The target was a DsrE/DsrF-like family protein from Litorivicinus lipolyticus.

Target sequence: MVPLQAPSFTQLSNHNFDELSALLMRADDLARASNFSPVEPVTFVLHGDEINLFKRANYGVNQSLVDLAARLDAFKVIDVRVCETWLRDNQVAVTDLPPFVELVPFGPSFQAGLARSGAIPF

Starting nanobody, numbered sequentially along the chain: QVQLVETGGGLVQAGGSLRLSCAASGNIYSIIYMGWYRQAPGKQRELVAAIFDSGSTFYADSVQGRFTISRDNAKNAVYLQMNSLTPEDTAVYFCNAYITSPDPRRRNYDYWGQGTQVTVSS

This is the structural model for those sequences.
């Protein structure tokens, strides 16, 4: 019997560049170990100033982080969800972000919902 | 709704070649990437090759140098040229497309073909 994998998510922690890169690299390492077998992705719930790391205007400085996230999203390793409430409150348009992100109404509520449904912290 | 149709699978002797084709049809806004996964009996599905909208390609280590992915944007089609085939390449090959929509609240979608059998005899 193939073991079931529990869904997982990143905790709301307003990650800096190094912290978020470490989470992405951990997800990449797990995916490489399975030859990128498509399993349940790790949900990256972005809320707060960490969203600025993904803005198109900041790409020149954050290229390595954004490119890794884009590839992991494409290969179904991660699922990037961005808090729409934060974007609105900070006057950030969704078009300021890469096309692979998907909005959720409120990041904290979305993460709480994942935890209630049985997902575990990544 | 998007449909992927694979063709080109079959039986081939070791050392031989096959060319797989996959065409996407339906309500397509923008293809982020197309690619190929494979699944051998008793094993997990694994990534073989992908080509992104940028033209960038990715290959699994086991096929690097032997397989070539290419695309035809006018036909929304992707091709996998498989050379120097060995029995270890025997698997069902699945076409995969990752397609965006203009609505950021709607998830980007993975689409899968039904698969095409490749059998490499010794």
């Amino acid at each position: 019997m193939v073991p079931l994998q529990a869904p997982s998510f990143t905790q709301l922690s307003n990650h800096n560049f190094d912290e978020l890169s470490a989470l992405l690299m951990r997800a990449d390492d797990l995916a490489r170990a399975s030859n990128f077998s498509p399993v349940e992705p790790v949900t990256f719930v972005l809320h707060g100033d960490e969203i600025n790391l993904f803005k198109r205007a900041n790409y020149g400085v954050n290229q390595s982080l954004v490119d890794l996230a884009a590839r992991l999203d494409a290969f179904k390793v991660i699922d990037v969800r961005v808090c729409e409430t934060w974007l609105r409150d900070n006057q950030v348009a969704v078009t300021d972000l890469p096309p692979f992100v998907e909005l959720v109404p409120f990041g904290p509520s979305f993460q709480a919902g994942l935890a209630r449904s049985g997902a575990i912290p990544f | 709704q998007v449909q992927l149709v694979e063709t080109g699978g079959g039986l081939v002797q070791a050392g031989g070649s096959l060319r797989l084709s996959c065409a996407a049809s339906g309500n397509i806004y923008s293809i982020i990437y197309m690619g190929w996964y494979r699944q051998a009996p008793g094993k997990q599905r694994e990534l073989v090759a992908a080509i992104f909208d940028s033209g960038s390609t990715f290959y699994a280590d086991s096929v690097q140098g032997r397989f070539t992915i290419s695309r035809d944007n006018a036909k929304n089609a992707v091709y996998l040229q498989m050379n120097s085939l060995t029995p270890e390449d025997t698997a069902v090959y699945f076409c995969n497309a990752y397609i965006t929509s203009p609505d950021p609240r709607r998830r980007n979608y993975d689409y899968w073909g039904q698969g095409t059998q490749v059998t490499v005899s010794s």

All structures and effects on binding were computed rather than measured.

## Variant 1: R105Y

In the binder's CDR3, R105Y replaced an arginine that formed a salt bridge with target E84. The variant was predicted to bind far more weakly than the starting design. It could not be placed reliably on the target, plausibly because a neutral ring cannot supply the charge that E84 paired with.

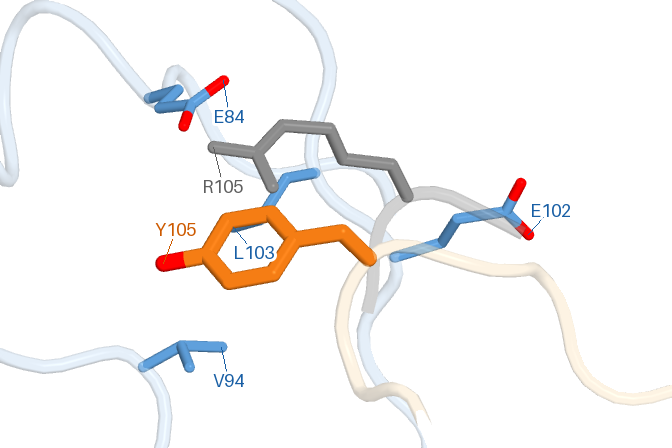
R105Y overlaid on the starting pose near target E84, V94, E102 and L103, with the old side chain gray, the new one orange and target residues blue. In every panel, a dashed line is a polar contact in that particular model; the text counts only contacts that most of the models share.

## Variant 2: F52R

F52R altered a CDR2 phenylalanine that lay against target A74 and F75. It was predicted to destabilize the complex severely. No dependable binding mode emerged, suggesting that this nonpolar patch accommodated a charged side chain poorly.

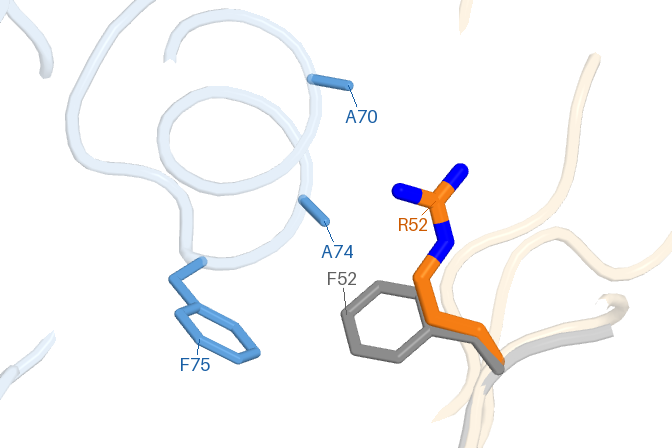
F52R on the starting pose, beside target A70, A74 and F75.

## Variant 3: F52L, Y98F, R105E, D110S

F52L shrank the side chain on target A74 and F75, and Y98F removed a CDR3 hydroxyl where the tyrosine hydrogen-bonded to target D73. R105E and D110S changed the salt-bridge partners of target E84 and K76. The combination came out far behind in the prediction, without a credible pose. Placing an acid opposite E84 may have contributed, although no substitution was isolated.

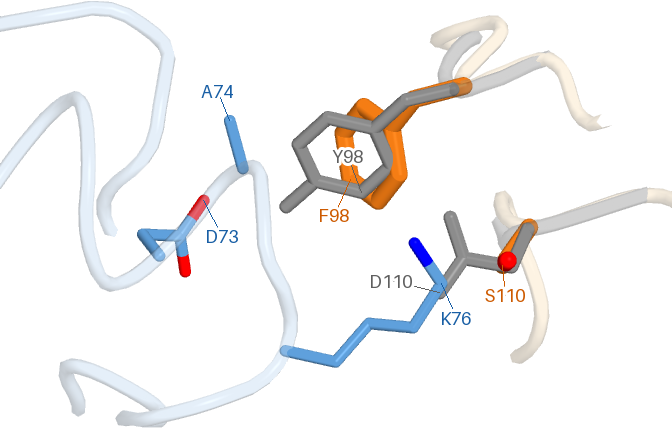
Y98F and D110S on the starting pose, with target D73, A74 and K76.

## Variant 4: Y98K, R105T, R106Y, R107L

Within CDR3, Y98K and R105T replaced the partners of target D73 and E84. R106Y changed a residue that only grazed target E102, and R107L one that rested on it and made a backbone hydrogen bond. Together they were predicted to impair binding greatly. The new contacts were uncertain, but removing three arginines probably suited this acidic surface poorly.

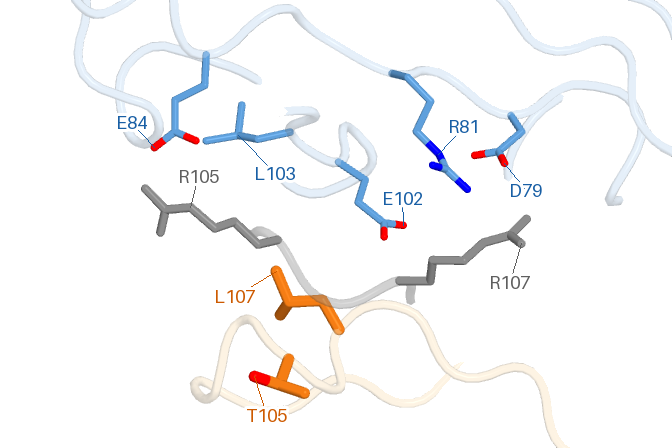
R107L and R105T on the starting pose, near target D79, R81, E84, E102 and L103.

## Variant 5: Y33Q, N96M, Y98K, N108S

Y33Q in CDR1 and N96M in CDR3 replaced hydrogen-bond partners of target K76. Y98K and N108S did the same for target D73 and the backbone of target P99. Predicted binding was much weaker, and the nanobody's placement was unresolved. Disturbing several polar contacts at once was a likely cause.

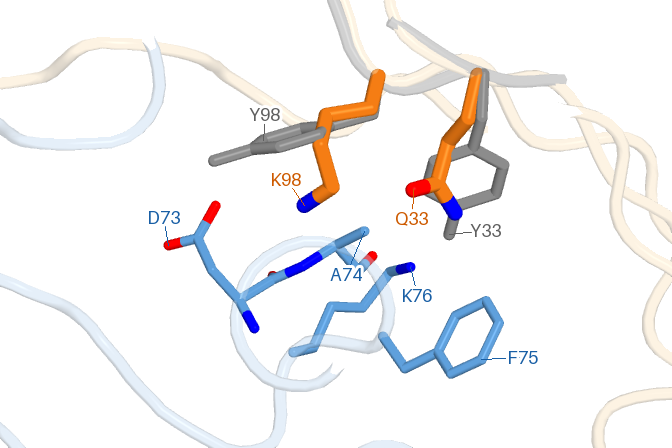
Y33Q and Y98K on the starting pose, with target D73, A74, F75 and K76.

## Variant 6: F58Y, R106F

F58Y added a hydroxyl to the CDR2 ring contacting target F36 and F75, while R106F replaced the arginine at the edge of target E102. The pair was predicted to destabilize the complex greatly, leaving no trustworthy pose. Either a hydroxyl among nonpolar rings or the loss of loop charge could have been responsible.

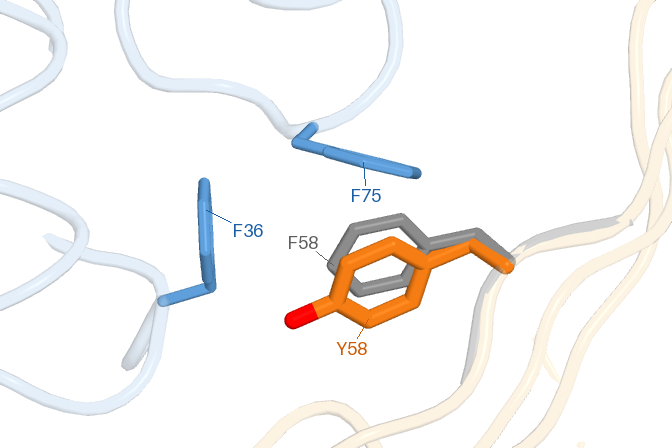
F58Y on the starting pose, beside target F36 and F75.

## Variant 7: Y33V, F52Y, N96S, R107I

Y33V and N96S shortened side chains hydrogen-bonded to target K76. F52Y modified the ring on target A74 and F75, and R107I replaced the arginine against target E102. This variant fell far behind the starting design in the prediction. Its geometry remained uncertain, though the shorter residues may have been unable to reach K76.

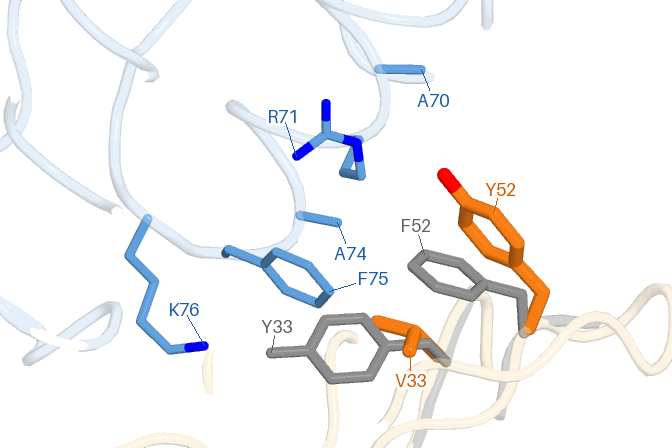
F52Y and Y33V on the starting pose, near target A70, R71, A74, F75 and K76.

## Variant 8: P104F, D110W

P104F replaced a CDR3 proline that nestled against target V94 and L103 and shared a backbone hydrogen bond with the latter. D110W replaced the acid paired with target K76. The substitutions were predicted to impair binding severely, and no reliable arrangement was found. Added bulk, a changed loop shape or the missing charge could each explain this.

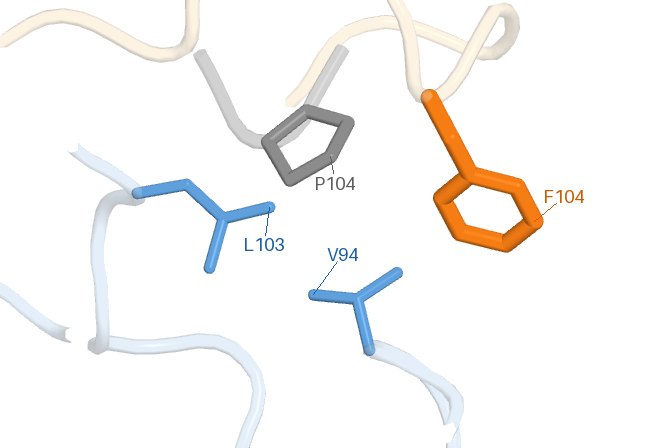
P104F on the starting pose, with target V94 and L103.

## Variant 9: F52L, R105S, R107G, D110T

F52L changed the contact with target A74 and F75, while R105S, R107G and D110T neutralized residues facing target E84, E102 and K76. The variant was predicted to bind much more weakly. It had no well-defined pose, perhaps because CDR3 lost its salt bridges while glycine made it more flexible.

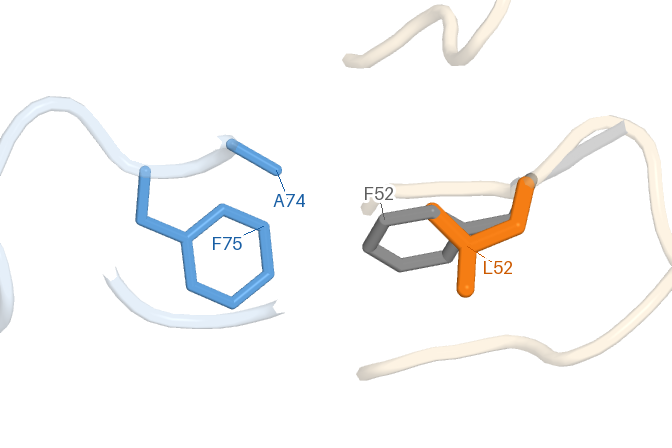
F52L on the starting pose, beside target A74 and F75.

## Variant 10: F58L, R105Y

F58L removed the ring against target F36 and F75, and R105Y again replaced the partner of target E84. The pair came out far behind in the prediction, so the starting design remained the current lead. No convincing complex was modelled. Since R105Y had fared similarly alone, the effect of F58L could not be separated.

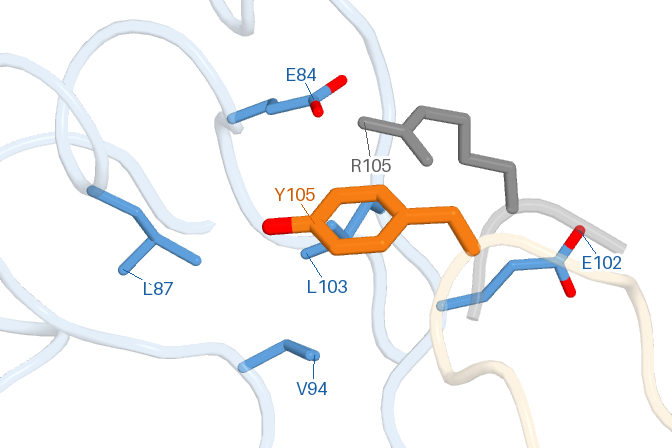
R105Y on the starting pose, near target E84, L87, V94, E102 and L103.

## Variant 11: I32L, N108K

I32L altered a CDR1 residue with no consistent target contact, and N108K replaced the asparagine bonded to the backbone of target P99. The variant was predicted to bind more tightly and became the current lead.

Binder L32 now lay against target P99 and F100. Binder K108 formed salt bridges with target D73 and D79 and hydrogen bonds with target F100 and E102, despite the nearby positive charge of target R81. Elsewhere, binder F52 and F58 reached target R71, while binder Y33 and Y37 lost hydrogen bonds to target A74 and K76, respectively. The added charge pairing and nonpolar contact probably outweighed these losses, though neither substitution was tested alone.

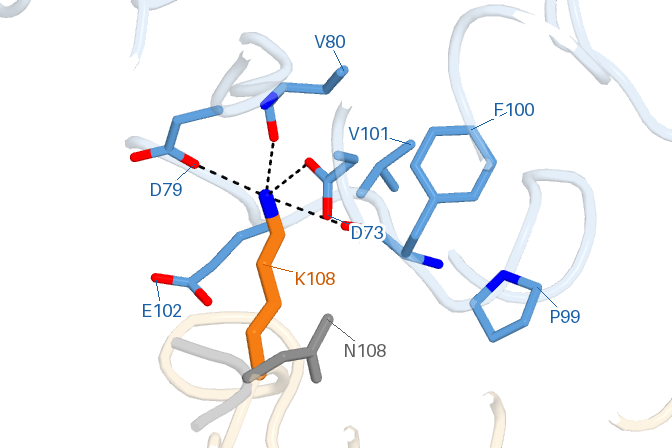
N108K among target D73, D79, P99, F100 and E102.

## Variant 12: Y98D, K108I

Y98D replaced the tyrosine touching target D73 and A74, and K108I removed the lysine bridging target D73 and D79. Relative to the new lead, they were predicted to destabilize the complex greatly. The contacts could not be assigned, but adding an acid near D73 while withdrawing a positive charge may have created repulsion.

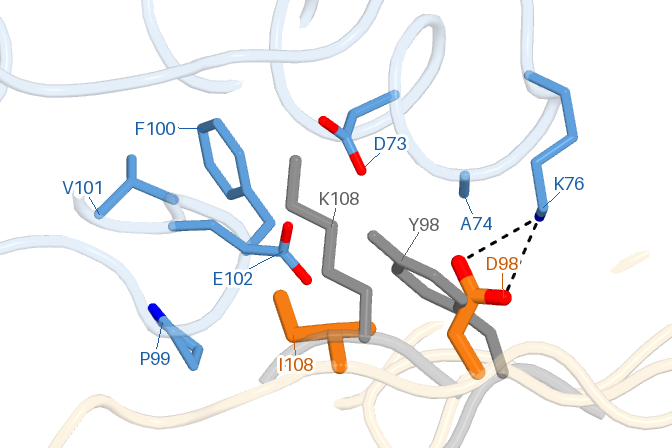
K108I and Y98D with target D73, A74, K76, F100 and E102.

## Variant 13: F58V, R107Q

F58V shortened the residue lying across target F36, R71 and F75. R107Q replaced an arginine that, in the current lead, touched target P99 and bonded through its backbone to target E102. The prediction placed this variant far behind.

Binder V58 only brushed target R71, and Q107 scarcely reached target E102. The nanobody shifted, losing framework contacts with target N35, S37 and P38 while gaining CDR3 hydrogen bonds to target V94 and P99. Valine was probably too small to cover the aromatic patch, although R107Q may have shared responsibility.

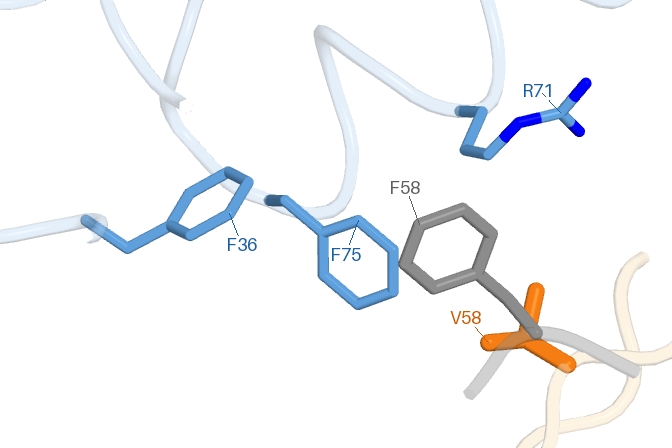
F58V beside target F36, R71 and F75.

## Variant 14: Y98G

Y98G removed the side chain that hydrogen-bonded to target D73 and rested on target A74. It was predicted to improve binding and was carried forward into the current lead.

G98 made no persistent target contact. Binder R107 gained packing and a hydrogen bond with target V94, but approached the like-charged target R56. Binder L32, Y33 and P104 lost contact with target F100, F75 and V94, respectively. These changes did not readily explain the gain, although glycine may have allowed CDR3 to settle differently.

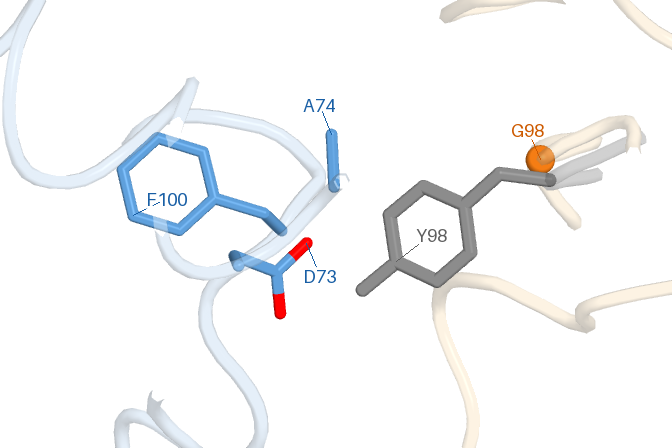
Y98G near target D73, A74 and F100.

## Variant 15: S30I, D53L, T100A, D110E

S30I in CDR1 and D53L in CDR2 put nonpolar side chains at positions lacking stable target contacts. In CDR3, T100A trimmed a residue against target P99, and D110E lengthened the acid paired with target K76. The set came out ahead in the prediction and became the current lead.

Binder I30 and L53 both met target P99, which A100 now only skimmed, and binder E110 retained the salt bridge. The pose shifted, restoring the contacts of binder L32 with target F100 and binder P104 with target V94. Binder Y33 hydrogen-bonded to target K76, while framework contacts with target N35, S37 and P38 disappeared. Fuller nonpolar enclosure of P99 was a plausible explanation, but no single substitution could be credited.

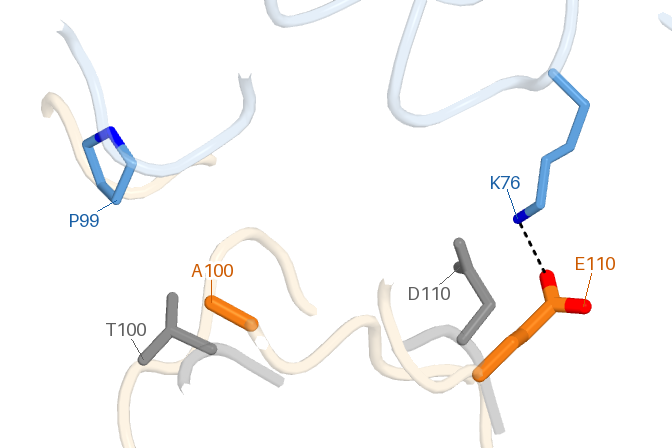
D110E and T100A with target K76 and P99.

## The resulting interface

Variant 15 was the best design overall and was predicted to bind far more tightly than the start. It carried S30I, I32L, D53L, Y98G, T100A, N108K and D110E.

Final sequence: QVQLVETGGGLVQAGGSLRLSCAASGNIYIILYMGWYRQAPGKQRELVAAIFLSGSTFYADSVQGRFTISRDNAKNAVYLQMNSLTPEDTAVYFCNAGIASPDPRRRKYEYWGQGTQVTVSS

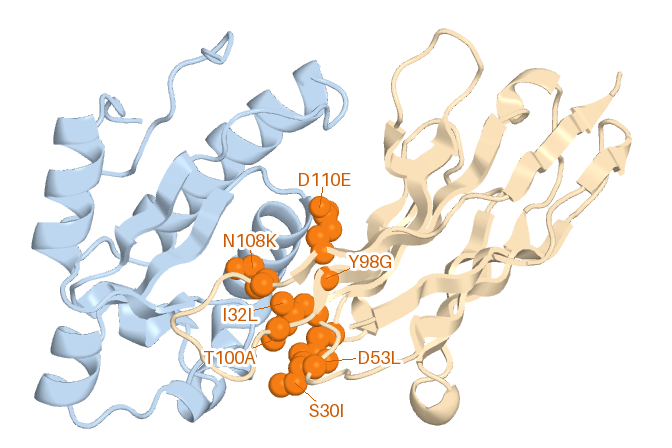
The whole final complex, with the target pale blue, the binder pale orange and side chains differing from the start as orange spheres.

The predictions favored a binder that covered two nonpolar patches. Phenylalanines at binder positions 52 and 58, supported by Y33, L47 and A50, covered the region of target F36, A74 and F75. Aliphatic residues at binder positions 30, 32 and 53 gathered around target P99. Beyond these patches, binder P104 rested against target V94 and L103.

In CDR3, the predictions favored complementary charges: arginine at 105 for target E84, arginine at 107 for target E102, lysine at 108 for target D73 and E102, and an acid at 110 for target K76. Position 98 needed no side chain once L32 and K108 were present.

The clearest changes to avoid were arginine at 52 and tyrosine at 105, each strongly disfavored alone. Replacing binder F58 or P104, or neutralizing positions 107, 108 or 110, also accompanied much weaker predicted binding, although these were tested only in combinations.